The target was a carboxypeptidase regulatory-like domain-containing protein from Blastopirellula, and the sequence used may represent a single domain of it. Its binding site was a surface of β-strands bordered by loops, mixing nonpolar, polar and charged side chains. All structures and outcomes described here came from computer prediction, with nothing measured at the bench.

Target sequence: MLLCAAVIVGLGAGCAGRNSNYPELAEVTGAVTVNGKPVENVSIMFDPESGGHASHGLTDAAGKFRLKYTGSTHGAELGPHKVTFIYGDADGPADVLPRKYADQTSSMNAEVTQEGPNEFTFDLKGK

Starting sequence of the 85-residue helical minibinder: SVDPSEDYREALKNPEGYIFIVKAYPRYIKEAKKEYRRLKKEAEEKKATEKDKEKVQEAKENVAFYKMILYLSKVNMPKEVKQNL

The two are predicted to dock like this:
């Protein structure tokens, strides 16, 4: 199976790089709170409105996340994104998020810029 | 190697992709959870370096990513595809 994503920019003279036509990316970090409290294990997807590739993150024990674009590459495409939250727990409690976020019924928006900083704080509210 | 985020988008251009994800990803999640638990236990049993902590976090993120894609695939699966599961 031939995969364009597996061809990350070939370096060096004479190397025929595969198509390395990834859009410009910017680092994205942030934090998630639920009713004002940091929450671990929230899965976040930034889906670019342009129709490009989504980026994914997971909050740590401090409620902070960093987006990953592809397996070894961090960041997100520039421009507006629709942001989706679900509970992404490996071992934690199942009902940490208010239901509207766990069912993808809410949307939030974020603009990723080349200049940055792209640090986003999301406070998810509800019961 | 195949990037799951690119697999996800390319796979979901066809009905077979939804079926593949729904049938294969539970096993991928199970294996990813095993690796996460293994790395977490190793890190707890020794003085973890920053690199060890990054591996644990990365493994945890892999579990969450597979779960996100499985969830989205189930939620977004066309009605006629669901009938063929």
């Amino acid at each position: 199976m031939l995969l364009c994503a597996a061809v990350i920019v070939g370096l060096g003279a004479g190397c025929a790089g595969r198509n390395s036509n990834y859009p410009e990316l910017a680092e994205v970090t942030g934090a998630v709170t639920v009713n004002g409290k940091p929450v671990e294990n929230v899965s976040i997807m930034f889906d670019p409105e342009s129709g490009g590739h989504a980026s994914h993150g997971l909050t740590d024990a401090a409620g902070k996340f960093r987006l990953k674009y592809t397996g070894s590459t961090h960041g997100a495409e520039l421009g507006p994104h629709k942001v989706t939250f679900i509970y992404g727990d490996a071992d934690g409690p199942a009902d940490v998020l208010p239901r509207k976020y766990a069912d993808q019924t809410s949307s939030m928006n974020a603009e990723v810029t080349q200049e940055g900083p792209n640090e986003f704080t999301f406070d998810l509210k509800g019961k | 190697s195949v990037d799951p985020s690119e697999d996800y988008r390319e796979a979901l251009k066809n009905p077979e992709g939804y079926i593949f994800i729904v049938k294969a990803y539970p096993r991928y999640i199970k294996e990813a959870k095993k690796e996460y638990r293994r790395l977490k236990k190793e890190a707890e049993e020794k003085k973890a370096t920053e690199k060890d902590k990054e591996k644990v976090q990365e493994a945890k993120e892999n579990v969450a990513f597979y779960k996100m894609i499985l969830y989205l695939s189930k939620v977004n699966m066309p009605k006629e595809v669901k009938q063929n599961l």

At the start, binder helix 3 lay across the strands, with Met68 against target Ser43, Ile44, Met45, His56 and Ile86. Helix 2 met the target loop bearing Ala90 and Asp91, and helix 1 approached target His53. Each design was made from, and compared with, the best one so far, called the parent sequence. Mutations always refer to the binder.

The first design combined Lys53Leu and Leu72Val in helix 3, where Lys53 had no stable target contact and Leu72 rested on target Met45. The predicted effect was positive, and both mutations entered the parent sequence. Leu53 stayed clear of the target, while Val72 only grazed target Met45 and Thr84. These contacts did not explain the gain.

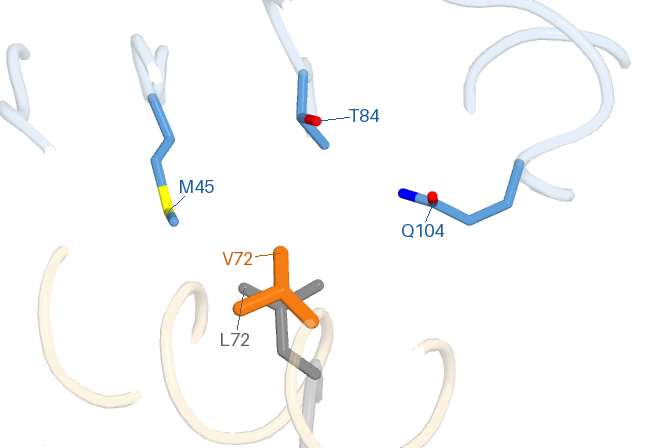
Leu72Val near target Met45, Thr84 and Gln104, with the old side chain in gray, the new one in orange and target residues in blue. Each close-up shows one of several predicted models, with close polar atoms joined by dashes; the text counts only contacts that most of the models share.

Glu61Arg and Lys67Arg came next, also in helix 3. Glu61 had touched target Leu58 and formed a salt bridge with target Lys68, and Lys67 had hydrogen-bonded to the backbone of target Asp89. The pair was predicted to be neutral and was not kept. In a shifted pose, Arg61 bonded to target His56 and Arg67 to the backbone of target Tyr87 and Gly88. The new bonds may have offset the cost of placing like charges together at target Lys68.

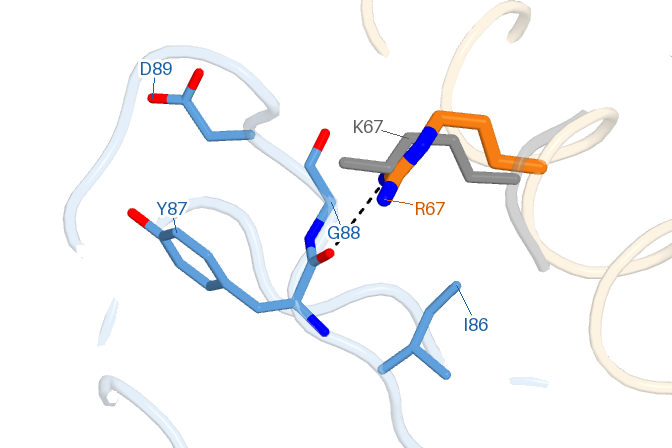
Lys67Arg beside target Ile86, Tyr87, Gly88 and Asp89.

Another design paired Arg9His, at a helix 1 residue bonded to target His53, with Met68Trp, at the methionine nestled among the target strands. It was predicted to diminish binding. His9 reached target Tyr69, and Trp68 moved toward target Ala54 and Ser55, leaving Ser43, Ile44, Thr84 and Ile86 behind. The rigid indole perhaps fitted poorly where a flexible chain had lain, although either mutation could have shifted the pose.

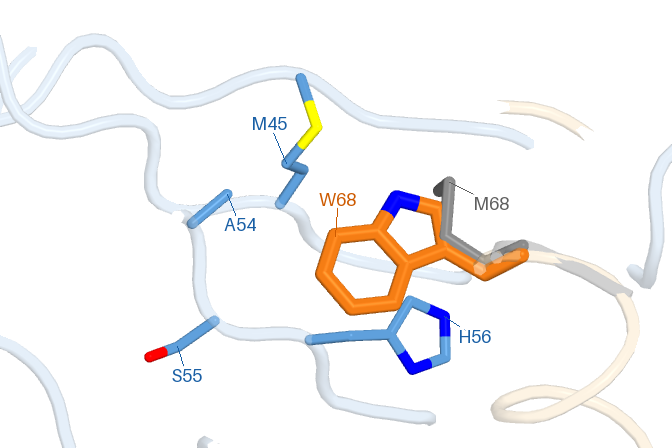
Met68Trp with target Met45, Ala54, Ser55 and His56, the old binder superimposed on the new pose.

Tyr8Asp replaced a helix 1 ring that brushed target Ala54, while Arg37Ile replaced the helix 2 salt-bridge partner of target Asp91. The predicted effect was strongly negative. Asp8 scarcely reached target His53, Ile37 had no lasting contact, and the displaced binder also lost its salt bridge to target Lys68. Losing either the ring or the charge pairs could have been responsible.

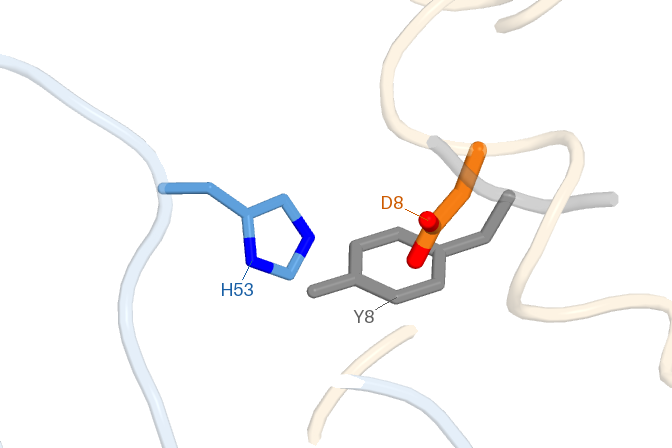
Tyr8Asp near target His53, the old binder superimposed on the new pose.

Glu61Arg was then combined with Tyr71Met, changing both the partner of target Lys68 and a helix 3 ring lying on target Ile86. This design was predicted to be highly deleterious, and it could not be placed reliably on the target. Because Arg61 had been tolerated in another pairing, suspicion fell on the loss of Tyr71, without proof.

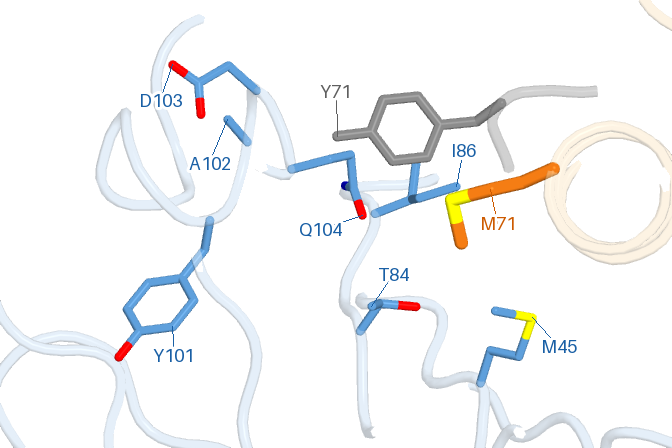
Tyr71Met with target Met45, Thr84, Ile86 and the stretch from Tyr101 to Gln104.

Lys60Pro and Val75Asn both fell in helix 3. Lys60 had engaged target Glu40 through a salt bridge, Asn41 through a hydrogen bond and Leu58 through packing, whereas Val75 had no regular partner. Binding was predicted to diminish. Asn75 gained a hydrogen bond to target Gln104, but Pro60 kept only a faint touch on target Leu58. Proline lacks a charge and tends to disrupt helices, which plausibly outweighed the new bond.

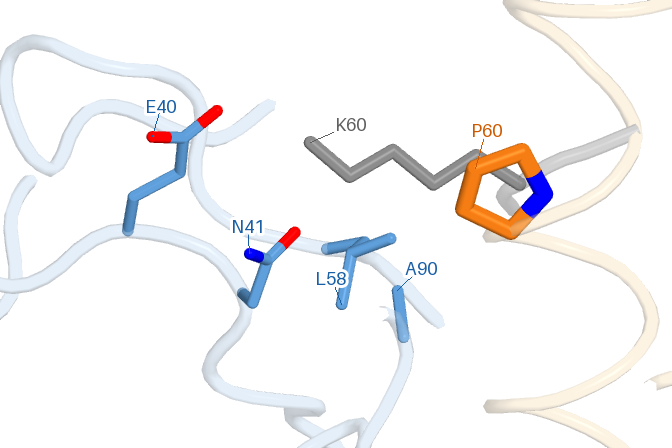
Lys60Pro near target Glu40, Asn41, Leu58 and Ala90.

Tyr8Thr, made alone, revisited the ring at the edge of target Ala54. It was predicted to diminish binding sharply. Thr8 made no persistent contact, and the pose moved. So slight an original contact could hardly explain the loss, and the tyrosine may have helped hold helix 1 in position.

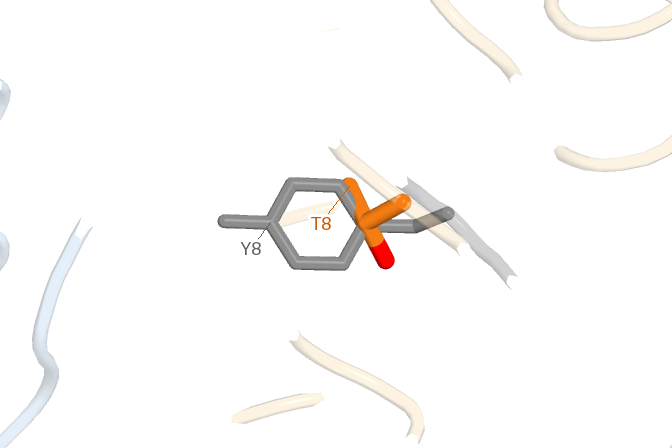
Tyr8Thr, the old binder superimposed on the new pose, with no target residue near enough to draw.

Tyr8Asn changed the same ring, together with Val72Ile at the residue skimming target Met45 and Thr84. The predicted effect was markedly negative. Ile72 settled on target Met45 and Asn8 just reached target His53, while contacts with target Asp89 and Ala90 disappeared. Every design with a smaller, polar residue at binder position 8 had fared badly, suggesting a need for the ring's bulk.

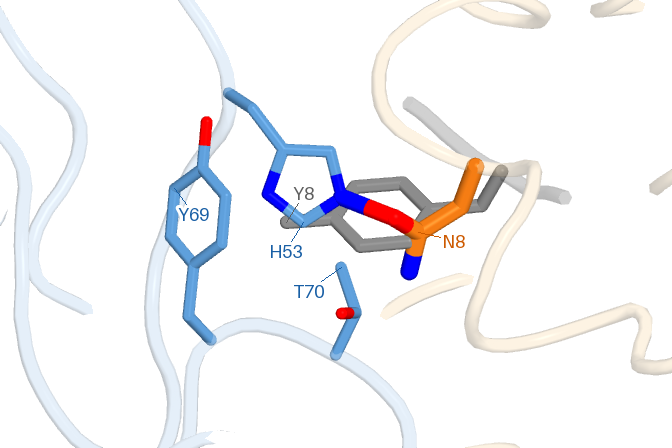
Tyr8Asn near target His53, Tyr69 and Thr70, the old binder superimposed on the new pose.

The next design carried Ser5Ala in helix 1 and Ile21Val in helix 2. Ser5 had lightly touched target His53, Thr70 and Gly71, and Ile21 lay outside the interface. The pair was predicted to be beneficial and joined the parent sequence. Neither new residue held a target contact, so any benefit was probably indirect, perhaps through alanine's preference for helices or altered packing within the binder.

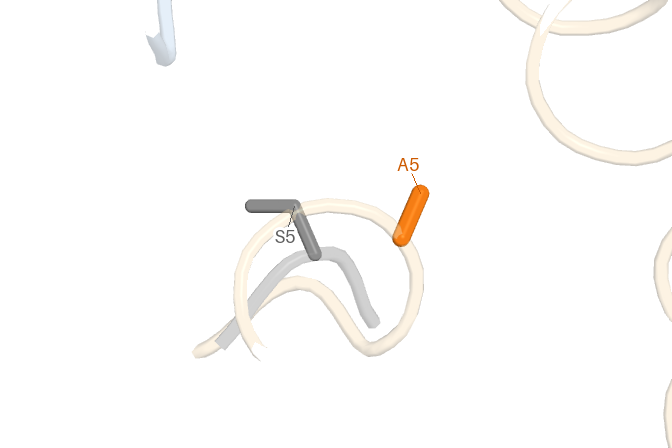
Ser5Ala, the old binder superimposed on the new pose, with no target residue within drawing range.

Pro4Val in helix 1 and Arg27Val in helix 2 altered residues with no sustained hold on the target. Their predicted effect was negligible, and the parent sequence stood. Neither valine joined the interface, and the loss of a hydrogen bond from binder Glu6 to target Thr70 apparently mattered little.

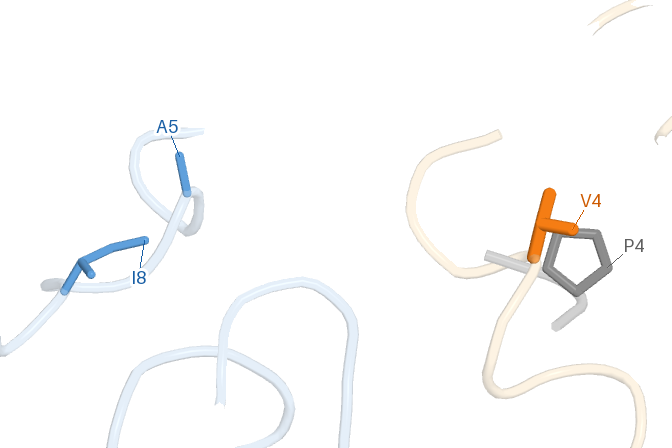
Pro4Val with target Ala5 and Ile8.

Tyr71Lys exchanged the ring covering target Thr84 and Ile86 for a flexible, charged chain. The mutation was predicted to be deleterious. Lys71 touched target Ile86 and Asp103 and bonded to the backbone of target Ala102, but the pose shifted and binder Met68 left target Thr84. As with methionine, a slender chain seemed a poor substitute for a broad ring here.

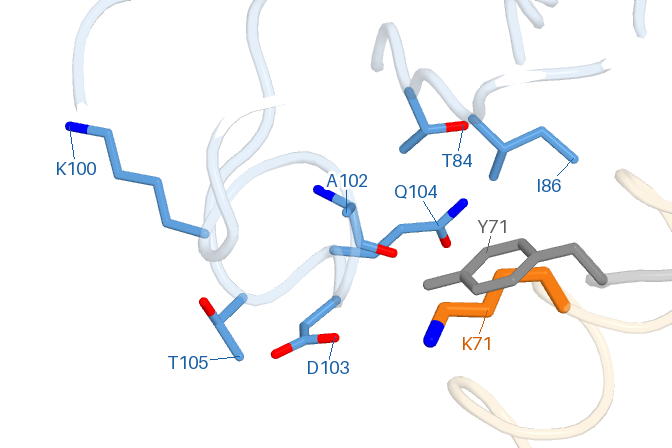
Tyr71Lys among target Thr84, Ile86, Ala102, Asp103 and Gln104.

Leu12Lys changed a helix 1 residue that had no stable contact with the target. It was predicted to boost binding greatly and was carried forward. Lys12 formed a salt bridge with target Asp47, which binder Arg9 relinquished. Meanwhile binder Ala5 settled on target His53 and Ala54, and binder Tyr8 on target Met45. Pairing with the aspartate from this position probably seated the whole helix more snugly.

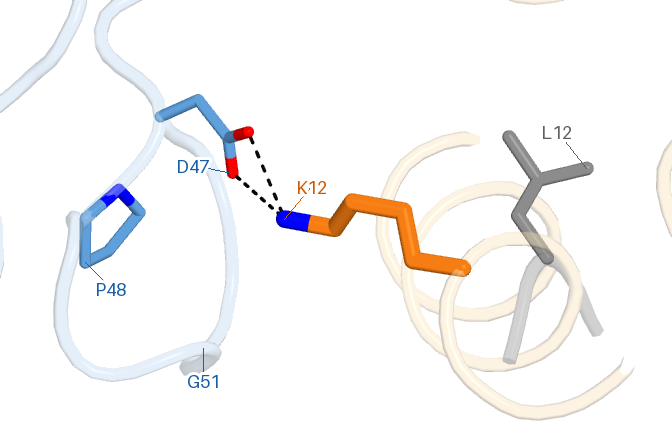
Leu12Lys with target Asp47, Pro48 and Gly51, the old binder superimposed on the new pose.

Asp3Leu, in the opening loop, accompanied Glu58Asp in helix 3. The old residues had made glancing contact with target His53 and Lys68, respectively. The design was predicted to be neutral and was set aside. Leu3 found no partner, while Asp58 formed a salt bridge with target Lys68. That lysine was already paired with binder Glu61, so another acid may have added little.

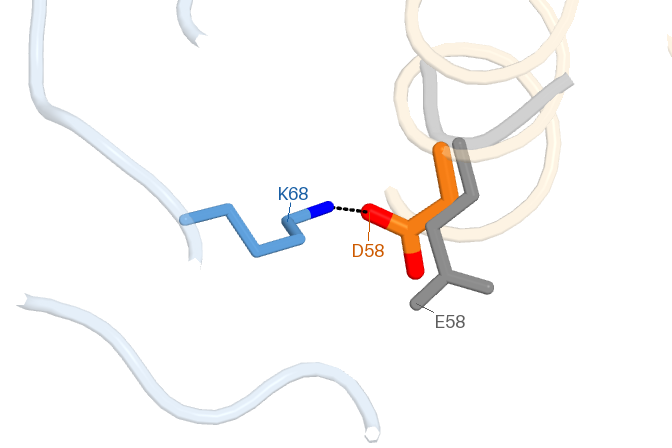
Glu58Asp beside target Lys68.

Arg37Lys was tested with Ala64Phe. Arg37 had bonded to the backbone of target Asp91, while Ala64, in helix 3, had touched target Leu58 and bonded through its own backbone to target Ser43. Predicted binding was essentially unchanged, and neither mutation was retained. Phe64 spread from target Asn41, Ser43 and Leu58 to the Gly88–Ala90 loop, but Lys37 hardly reached target Asp91. There appeared to be room for a ring, though its gain may have been cancelled.

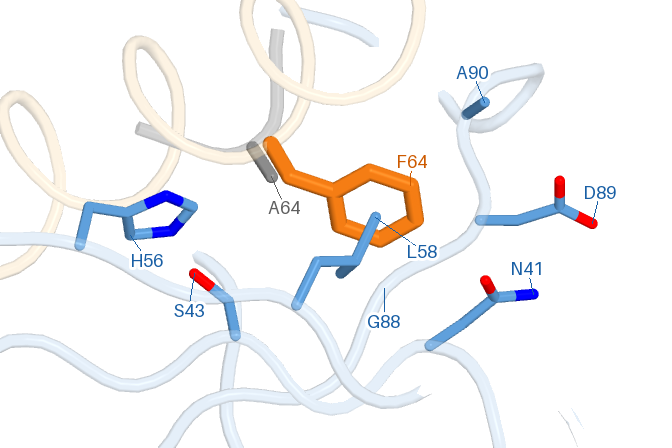
Ala64Phe among target Asn41, Ser43, Leu58 and Gly88 to Ala90.

Ala5Ser and Lys67Ala replaced, respectively, the alanine on target His53 and Ala54 and the lysine bonded to the backbone of target Asp89. The predicted effect was neutral, leaving the parent sequence intact. Ser5 bonded to the backbone of target Ala54, and Ala67 still touched target Asp89. New helix 1 contacts with target His53 may have balanced helix 2 losses at target Ala90 to Gly92.

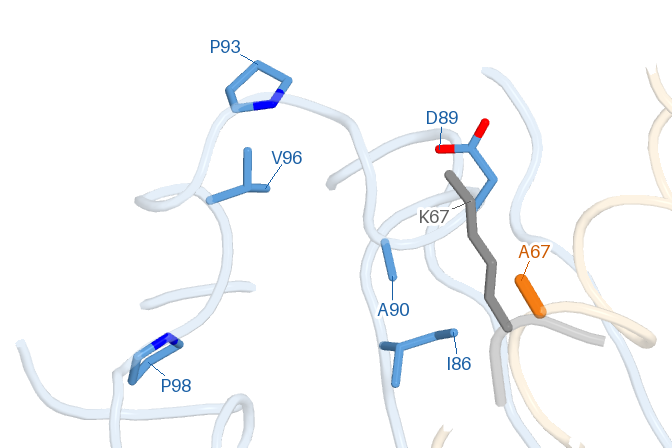
Lys67Ala near target Ile86, Asp89, Ala90 and Pro93.

Arg37Lys was also paired with Ala64Tyr, again changing the residues that met target Asp91 and target Ser43 and Leu58. This too was predicted to be neutral and was dropped. Tyr64 added hydrogen bonds to the backbone of target Gly88 and Ala90, but Lys37 only grazed target Asp91, and binder Lys40 lost its salt bridge there. Gains and losses around this loop seemingly evened out.

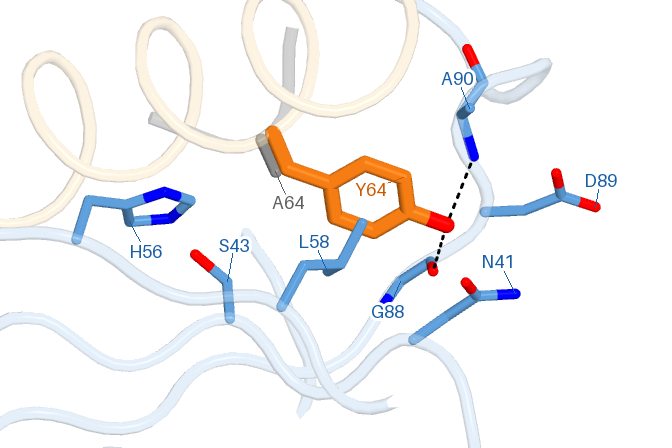
Ala64Tyr among target Asn41, Ser43, Leu58 and Gly88 to Ala90.

Val72Leu restored the starting residue where valine now lay on target Met45 and Thr84. No appreciable effect on binding was predicted, so valine stayed. Leu72 covered the same target residues, suggesting that either aliphatic chain would serve. The first design's gain might therefore have owed more to Lys53Leu, although the background had since changed.

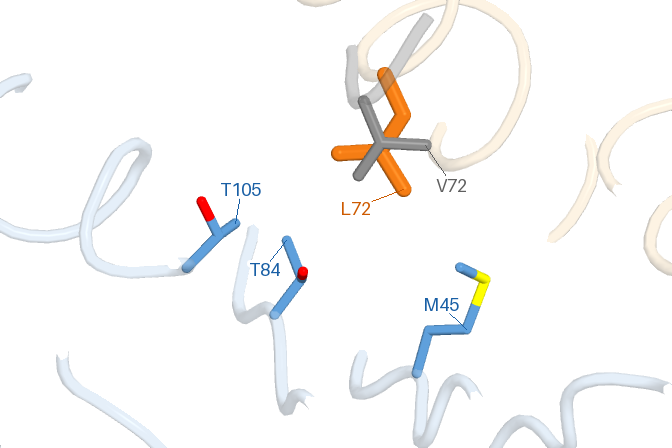
Val72Leu near target Met45, Thr84 and Thr105.

Lys33Ile and Met68Arg formed another pair. Lys33, in helix 2, had bonded to the backbone of target Gly92 and touched target Ala94, while Met68 had covered target Ser43 to Met45 and Thr84 to Ile86. The design was predicted to be severely deleterious. Ile33 lost contact, Arg68 hydrogen-bonded to target Ser43 and Thr84, and the shifted binder gave up contacts with target Ala90 and Asp91. Burying a charge against a largely nonpolar patch was a likely cost, though it could not be separated from the loss of Lys33.

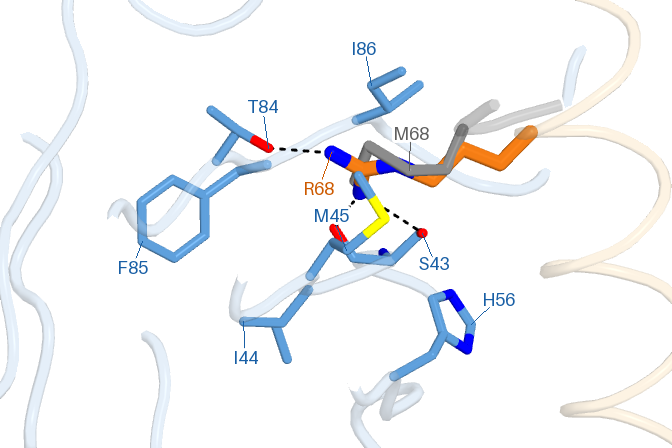
Met68Arg among target Ser43 to Met45, His56 and Thr84 to Ile86.

The best design overall carried Ser5Ala, Leu12Lys, Ile21Val, Lys53Leu and Leu72Val. It had a confidently modelled interface and was predicted to bind far better than the starting design.

Its sequence was: SVDPAEDYREAKKNPEGYIFVVKAYPRYIKEAKKEYRRLKKEAEEKKATEKDLEKVQEAKENVAFYKMILYVSKVNMPKEVKQNL

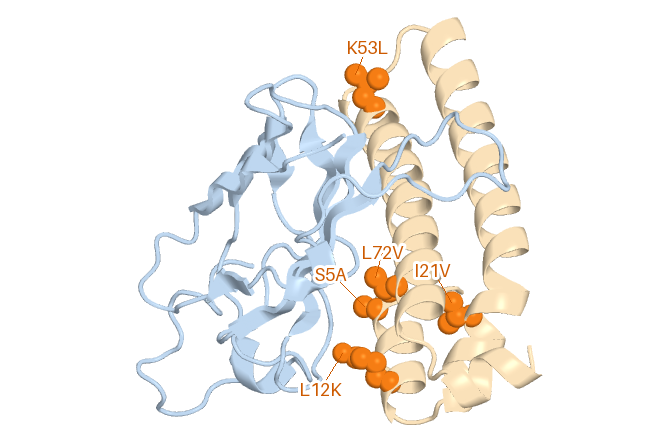
The final complex, with the target in pale blue, the binder in pale orange and the side chains that differ from the start as orange spheres.

The predictions favored a nonpolar center over target Met45, Thr84 and Ile86, built from a flexible methionine at binder position 68, tyrosines at 8 and 71, and valine or leucine at 72. Around it they favored complementary charges, above all binder Lys12 opposite target Asp47. The best model also paired binder Lys60 with target Glu40 and binder Glu61 with target Lys68, although the latter appeared replaceable. Binder Lys33, Arg37 and Lys40 held the target loop around Asp91. Position 64 accepted alanine or an aromatic ring, with no net gain from the ring in the pairs tried.

The predictions argued most clearly against replacing Tyr8 with a small polar residue or Tyr71 with a slender chain. With less certainty, since these mutations came in pairs, they also disfavored tryptophan or arginine at binder position 68, proline at 60, and isoleucine in place of the basic residues at 33 and 37.